# Variants of a nanobody against a Bacillales transposase

The site on this transposase from Bacillales posed a mixed chemical problem. It was built mostly of strands, with helical residues alongside, and it set nonpolar side chains among hydroxyls, charges and exposed backbone. A binder had to cover the greasy parts without leaving the polar groups stripped of water and short of partners.

Target sequence: MMKIVTFKKRSIPVYYPVDQSMSVERFNDKLRELEMNFDFRKKWKRIKSVEMVRDVAILQYNDGTKLYLEVS

Starting design, a 124-residue nanobody: EVQLVESGGGLVQPGGSLRLSCAASGFTDDDYVMSWVRQAPGKGLEWVAVIFLDPDKTDYVDSVKGRFTISRDNAKKSLYLQMNSLRAEDTAVYYCARIPQGGVVDLETGSDVRGQGTLVTVSS

Modelled complex:
């Protein structure tokens, strides 16, 4: 399953298991917490997609690098 | 103001091909996501394809993967859907759509701008 999430005017796909649709809303809430975090904003510019697995967002770069972000 | 105008629909036999076009005007955003959605007779909207500003970033609903190709021409502000190997279940009104910036957007219901649609009928 996929939804589109926008942060700092950049829109990306967020993939999630069919039984975990609310995980994308929790990820969006986490992004709102990080809105003023300059280090995270720099990382966000390079993220191409996100995959949700339970309470973890796996942020994927084009080069295959991954950033793991716990959402609550 | 943003306007979207679809064209290219028509009557086609199963196995046939059509190419849909969408002319967009009034866009001022630096990053915008475009999509095709469709509505079959008596059914709700179904998301078909999405394309990001990077035209290599695309995705499709499973039922059309390998048969449909979304593309864009940013210089002409145009969006396209090449539909091959058409089936009766592809019969629908097809809309091009812009995905709004902000929050979490469901592809099927979350577009802020859609055109009037173009009818595709796949029938023997």
């Amino acid at each position: 399953m996929m939804k589109i999430v926008t942060f700092k005017k950049r829109s990306i796909p967020v993939y999630y298991p069919v039984d975990q649709s609310m995980s994308v809303e929790r990820f969006n809430d986490k992004l709102r917490e990080l809105e003023m975090n300059f280090d995270f904003r720099k990382k966000w510019k390079r993220i191409k997609s996100v995959e949700m697995v339970r309470d973890v967002a796996i942020l994927q770069y084009n080069d295959g690098t991954k950033l793991y972000l716990e959402v609550s | 103001e943003v306007q979207l105008v679809e064209s290219g629909g028509g009557l086609v036999q199963p196995g046939g091909s059509l190419r849909l076009s969408c002319a967009a005007s009034g866009f001022t955003d630096d990053d915008y996501v475009m999509s095709w959605v469709r509505q079959a007779p008596g059914k709700g909207l179904e998301w078909v394809a999405v394309i990001f500003l990077d035209p290599d970033k695309t995705d499709y609903v499973d039922s059309v993967k390998g048969r449909f190709t979304i593309s864009r021409d940013n210089a002409k502000k145009s969006l396209y859907l090449q539909m091959n190997s058409l089936r009766a279940e592809d019969t629908a009104v097809y809309y091009c759509a812009r995905i709004p910036q902000g929050g979490v957007v469901d592809l099927e219901t979350g577009s802020d701008v859609r055109g009037q649609g173009t009818l595709v009928t796949v029938s023997s």

All structures and outcomes here were computed from models of the complex, and none was measured. Residues are numbered sequentially along each chain, without an antibody numbering scheme.

In the starting model, the binder's CDR3 made backbone hydrogen bonds to target Ile4 and Thr6, its CDR2 lay against the strand running from target Arg10 to Tyr15, and its framework Trp47 rested on target Met2. Each trial was made on, and compared with, the best design so far, called the working design.

Trial 1. Phe52Pro replaced a CDR2 ring that lay against target Ile4, Ser11, Ile12 and Pro13. Put simply, the binder was predicted to hold the target far less tightly. It could no longer be placed reliably. Proline probably could not cover the same broad patch, and it may also have distorted the loop.

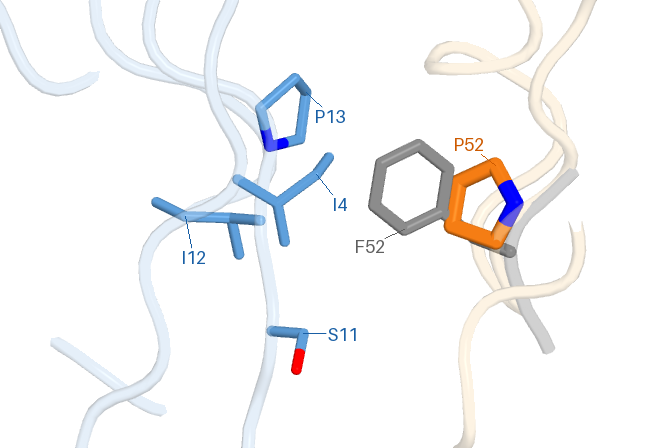
Phe52Pro laid onto the earlier pose, with the old side chain gray, the new one orange, and target Ile4, Ser11, Ile12 and Pro13 blue. Dashes in these pictures mark polar contacts in a single prediction; the text goes by what most predictions agree on, which may be fewer bonds.

Trial 2. Val105Asp altered a CDR3 residue whose backbone was hydrogen-bonded to that of target Ile4. Predicted affinity worsened sharply, and no trustworthy pose emerged. Aspartate has the same backbone groups, so the likely trouble was its charge, which is costly to strip of water beside paired strands.

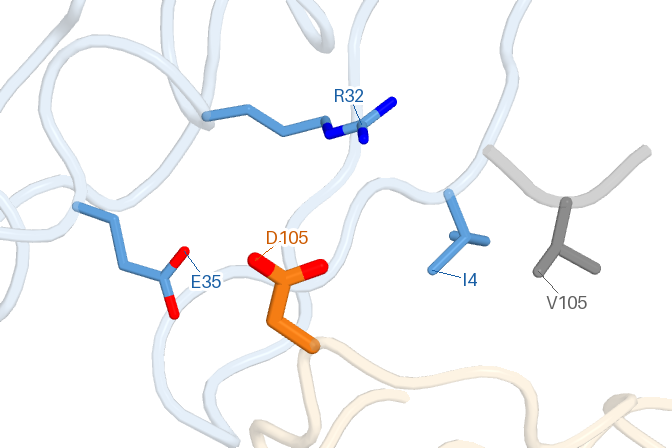
Val105Asp overlaid on the earlier pose, with target Ile4, Arg32 and Glu35.

Trial 3. Val50Ala, Gln101Leu and Val104Lys came together. Binder Val50 had only grazed target Met2, while Gln101 had touched target Thr6 and bonded to the Lys9 backbone. Binder Val104 had nestled among target Lys3, Val5, Val24, Glu25 and Asn28. The variant was expected to lose much of its affinity, and its placement was uncertain. A long, charged lysine in the valine's niche was a plausible cause, but the changes could not be separated.

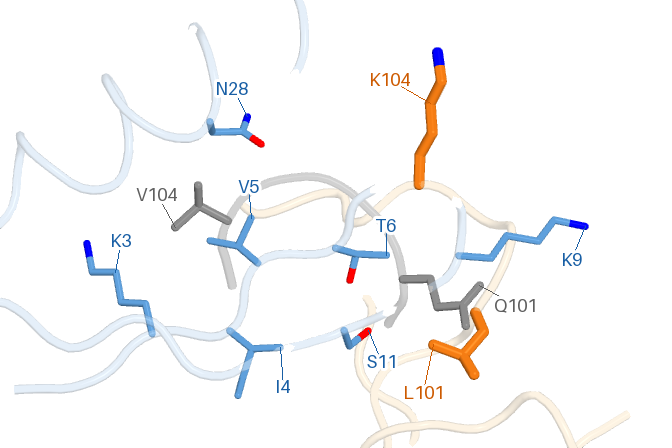
Val104Lys and Gln101Leu overlaid on the earlier pose, with target Lys3, Val5, Thr6, Lys9 and Asn28.

Trial 4. Leu107Gly removed a CDR3 side chain that leaned on target Met2 and Ile4. Modelled binding was far worse than that of the working design, with no dependable pose. Glycine presumably left this nonpolar surface uncovered and made the loop more flexible.

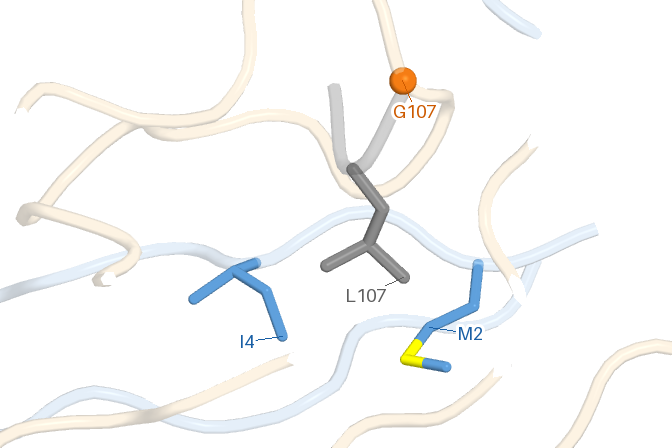
Leu107Gly overlaid on the earlier pose, with target Met2 and Ile4.

Trial 5. Phe52Leu put a branched aliphatic side chain where the ring met target Ile4, Ser11, Ile12 and Pro13. The binder was predicted to stick less tightly, a clear loss though a smaller one than with proline. The model was too uncertain to give new contacts. Nonpolar character alone seemed an incomplete substitute for a broad, flat ring.

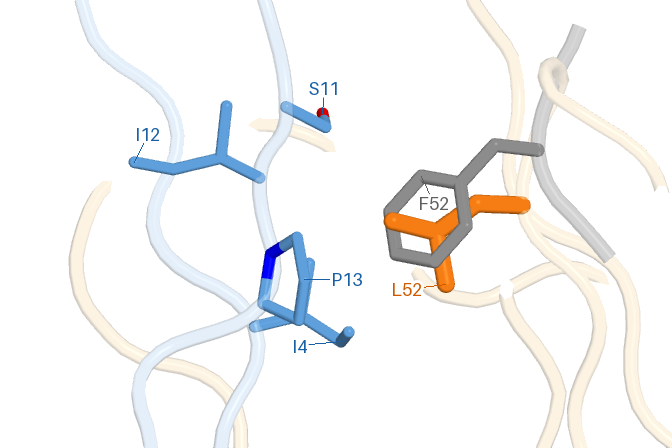
Phe52Leu with target Ile4, Ser11, Ile12 and Pro13.

Trial 6. Pro100Val changed a CDR3 residue that had no consistent contact with the target. Computed affinity fell steeply, and the binder's position became unclear. Contacts did not explain this result, although the proline may have held the loop in shape for its neighbours.

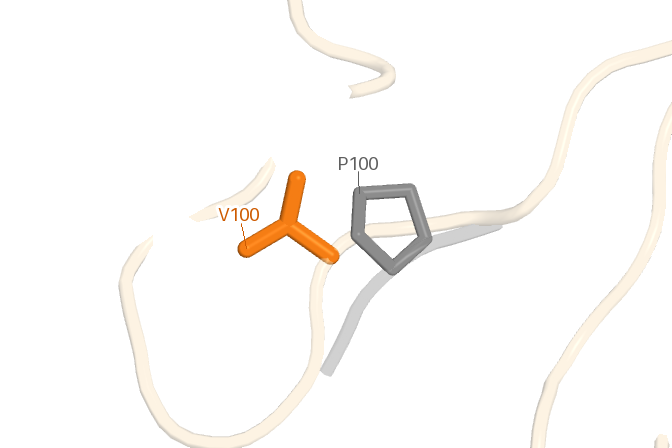
Pro100Val, with no target residue near enough to be drawn.

Trial 7. Leu53Gln placed an amide in CDR2, where the leucine had made no lasting contact with the target. The variant was predicted to gain affinity and became the working design. Binder Gln53 formed a hydrogen bond to target Ser11, while binder Gln101 stopped packing against target Thr6. The gain probably came from exchanging an idle greasy group for one with a polar partner.

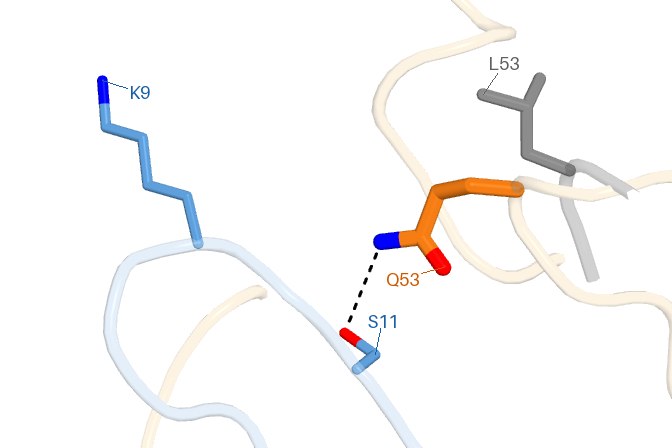
Leu53Gln with target Lys9 and Ser11.

Trial 8. Val104Arg replaced the valine lodged between the target's strand residues Lys3 and Val5 and its helical residues Val24, Glu25 and Asn28. Predicted binding was far poorer than that of the working design, and no convincing pose remained. Although target Glu25 offered an opposite charge, the niche was probably too confined for arginine.

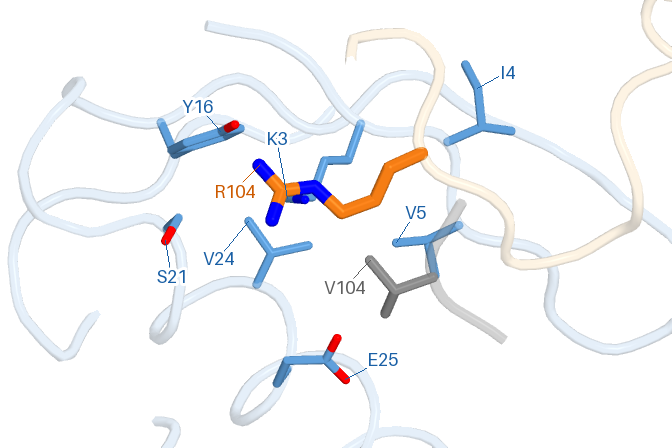
Val104Arg overlaid on the earlier pose, with target Lys3, Val5, Tyr16, Ser21, Val24 and Glu25.

Trial 9. Leu107Pro changed a leucine that, in the working design, rested on target Ile4. In short, the binder was predicted to grip more tightly, and the change was carried forward. Binder Pro107 lay against target Met2, and binder Val33 of CDR1 now reached target Ile4. Unlike glycine, proline kept a nonpolar surface and restricted the backbone, either of which could have helped.

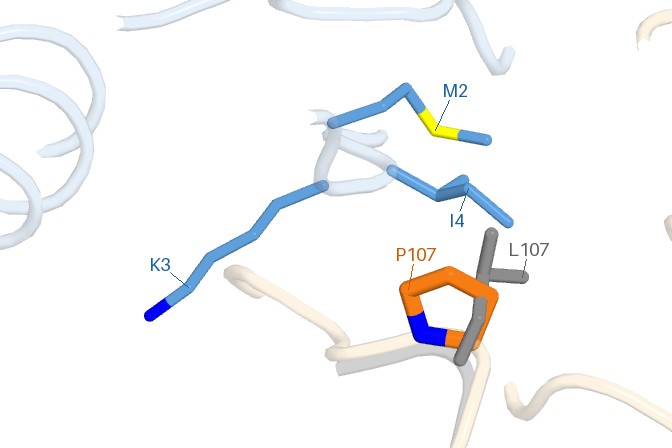
Leu107Pro with target Met2, Lys3 and Ile4.

Trial 10. Phe52Tyr added a hydroxyl to the ring covering target Ile4, Ser11, Ile12 and Pro13. Modelled affinity dropped heavily, and the complex could not be predicted with confidence. The ring's tip may have had neither room nor a hydrogen-bonding partner for the added group.

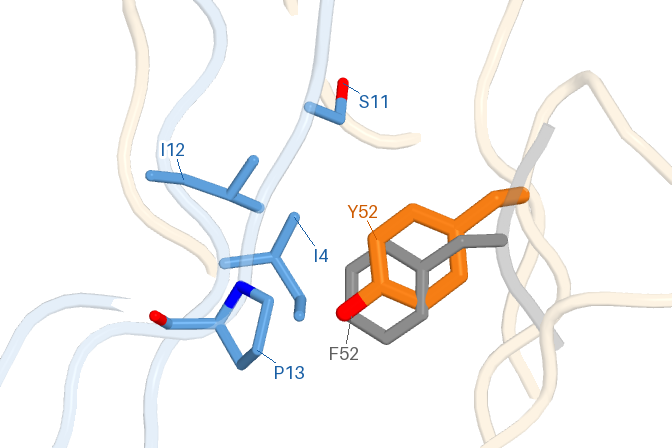
Phe52Tyr with target Ile4, Ser11, Ile12 and Pro13.

Trial 11. Gln53Phe, Asp59Met and Ile99Trp were combined. In the working design, binder Gln53 bonded to target Ser11 and the Lys9 backbone, Asp59 bonded to target Tyr15, and Ile99 touched target Ile4. The variant was expected to lose a great deal of affinity, and it had no reliable pose. Lost hydrogen bonds, crowding by tryptophan, or both could have been responsible.

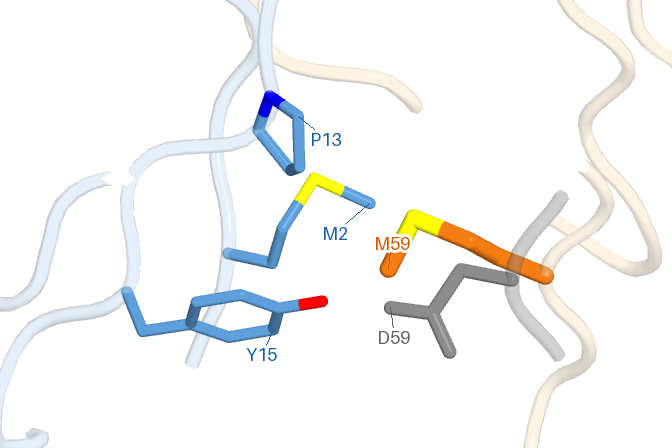
Asp59Met with target Met2, Pro13 and Tyr15.

Trial 12. Asp29Phe, Gln53Glu and Lys57Ile were made at once. Binder Asp29 had no regular contact with the target, and Gln53 bonded to target Ser11 and the Lys9 backbone. Binder Lys57 bonded to the backbone of target Ser11 and Lys48, but sat near the like charge of target Arg10. Predicted binding was better than that of the working design, and all three changes were kept. Glu53 both bonded to and packed against target Ser11, Ile57 lay on target Pro13 and Lys48, and Phe29 found no stable partner. Relief of charge repulsion and added nonpolar packing were plausible reasons, though no single change could be credited.

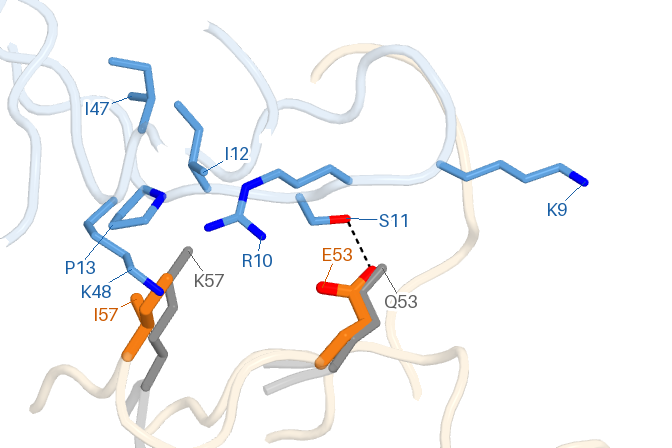
Lys57Ile and Gln53Glu with target Lys9, Arg10, Ser11, Pro13 and Lys48.

Trial 13. Gly103Thr added a side chain where the CDR3 backbone paired with that of target Thr6. The binder was predicted to stick about as tightly as before, so the working design kept its glycine. Thr103 preserved the bond and the backbone of binder Gly102 also bonded to target Thr6, but binder Val104 lost touch with target Val5 and Val24. The gain and the losses may have cancelled.

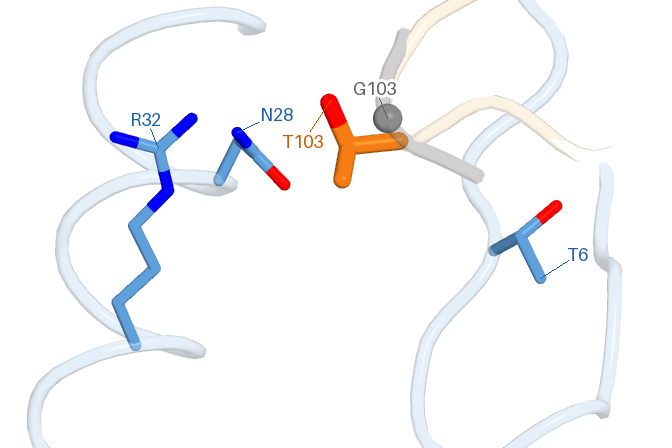
Gly103Thr with target Thr6, Asn28 and Arg32.

Trial 14. Val33Phe, Val104Phe and Pro107Ala changed the residues that met, respectively, target Ile4, the niche between the target's strand and helix, and target Met2. Computed affinity worsened greatly, leaving no pose worth interpreting. The new rings may have overfilled spaces suited to valine, and alanine may have loosened the loop, but their shares were unknown.

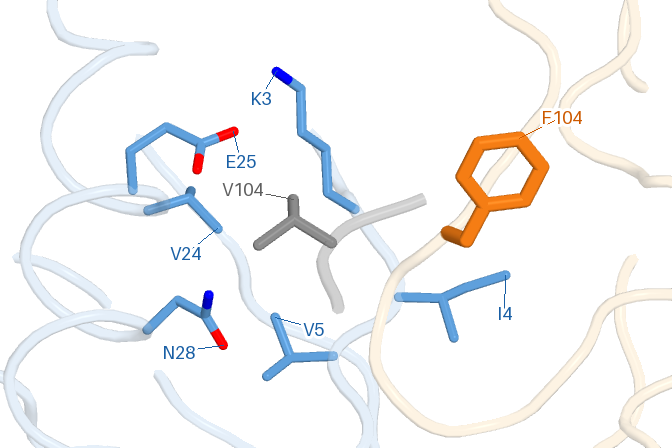
Val104Phe overlaid on the earlier pose, with target Lys3, Val5, Val24, Glu25 and Asn28.

Trial 15. Phe52Met, Ile57Tyr and Val104Phe were tried together. Binder Phe52 had covered target Ile4 and Ser11 to Pro13, Ile57 had met target Pro13 and Lys48, and Val104 had occupied its niche by target Val5 and Val24. The variant was predicted to suffer a large loss of affinity and could not be placed securely. The result agreed with the earlier sensitivity of binder positions 52 and 104, without isolating any change.

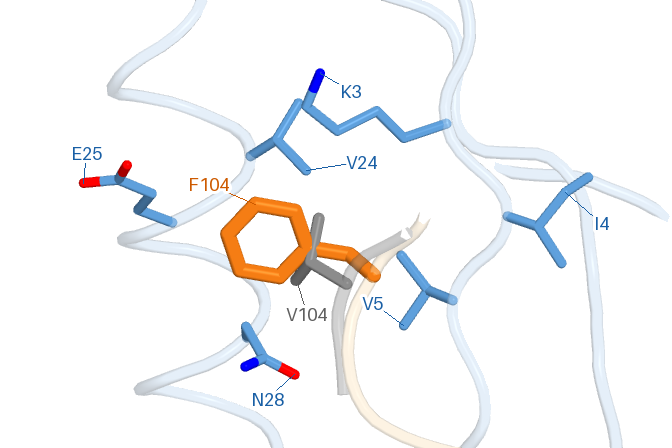
Val104Phe with target Lys3, Val5, Val24, Glu25 and Asn28.

Trial 16. Phe52Leu, Asp59Glu and Val105Glu were combined. Binder Phe52 had covered target Ile4 and Ser11 to Pro13, Asp59 had bonded to and rested on target Tyr15, and Val105 had paired with the target Ile4 backbone. Modelled binding was far worse than that of the working design. Glu59 kept the bond to target Tyr15 and touched target Met2, and Glu105 kept the backbone bond. Leu52, however, reached only target Ser11 and Ile12, and binder Val33 and Ile99 also came away from target Ile4. The surviving hydrogen bonds apparently could not make up for the lost packing, whichever change was chiefly responsible.

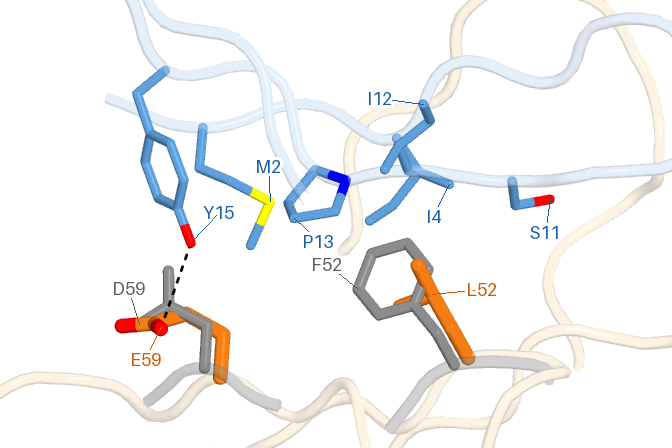
Phe52Leu and Asp59Glu with target Met2, Ile4, Ser11, Ile12, Pro13 and Tyr15.

The highest-ranked design in the series was that of trial 12, which was predicted to bind far better than the start. It differed from the start by Asp29Phe, Leu53Glu, Lys57Ile and Leu107Pro.

Final design: EVQLVESGGGLVQPGGSLRLSCAASGFTFDDYVMSWVRQAPGKGLEWVAVIFEDPDITDYVDSVKGRFTISRDNAKKSLYLQMNSLRAEDTAVYYCARIPQGGVVDPETGSDVRGQGTLVTVSS

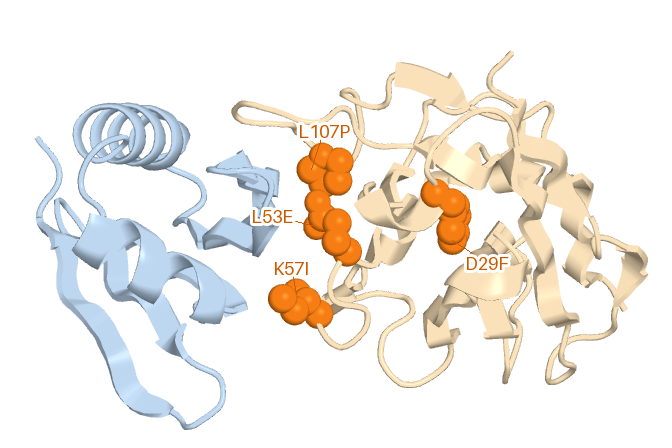
The whole final complex, with the target pale blue, the binder pale orange and the side chains that differ from the start as orange spheres.

The predictions favored a binder that gathered close-fitting nonpolar side chains around target Ile4, using Phe52, Val33 and Ile99, and covered target Met2 with Trp47 and Pro107. In CDR3 they favored backbone pairing through Gly103 and Val105, with threonine tolerated at 103, a compact valine at 104 between the target's strand and helix, and prolines at 100 and 107. In CDR2 they favored a hydrogen-bonding side chain at 53 for target Ser11. The best design also kept Asp59 for target Tyr15 and carried an uncharged isoleucine at 57, where lysine had sat near target Arg10, although those positions were only varied alongside others. The predictions argued against replacing binder Phe52, even with tyrosine, and against long or bulky side chains at 104, acidic ones at 105 and glycine at 107.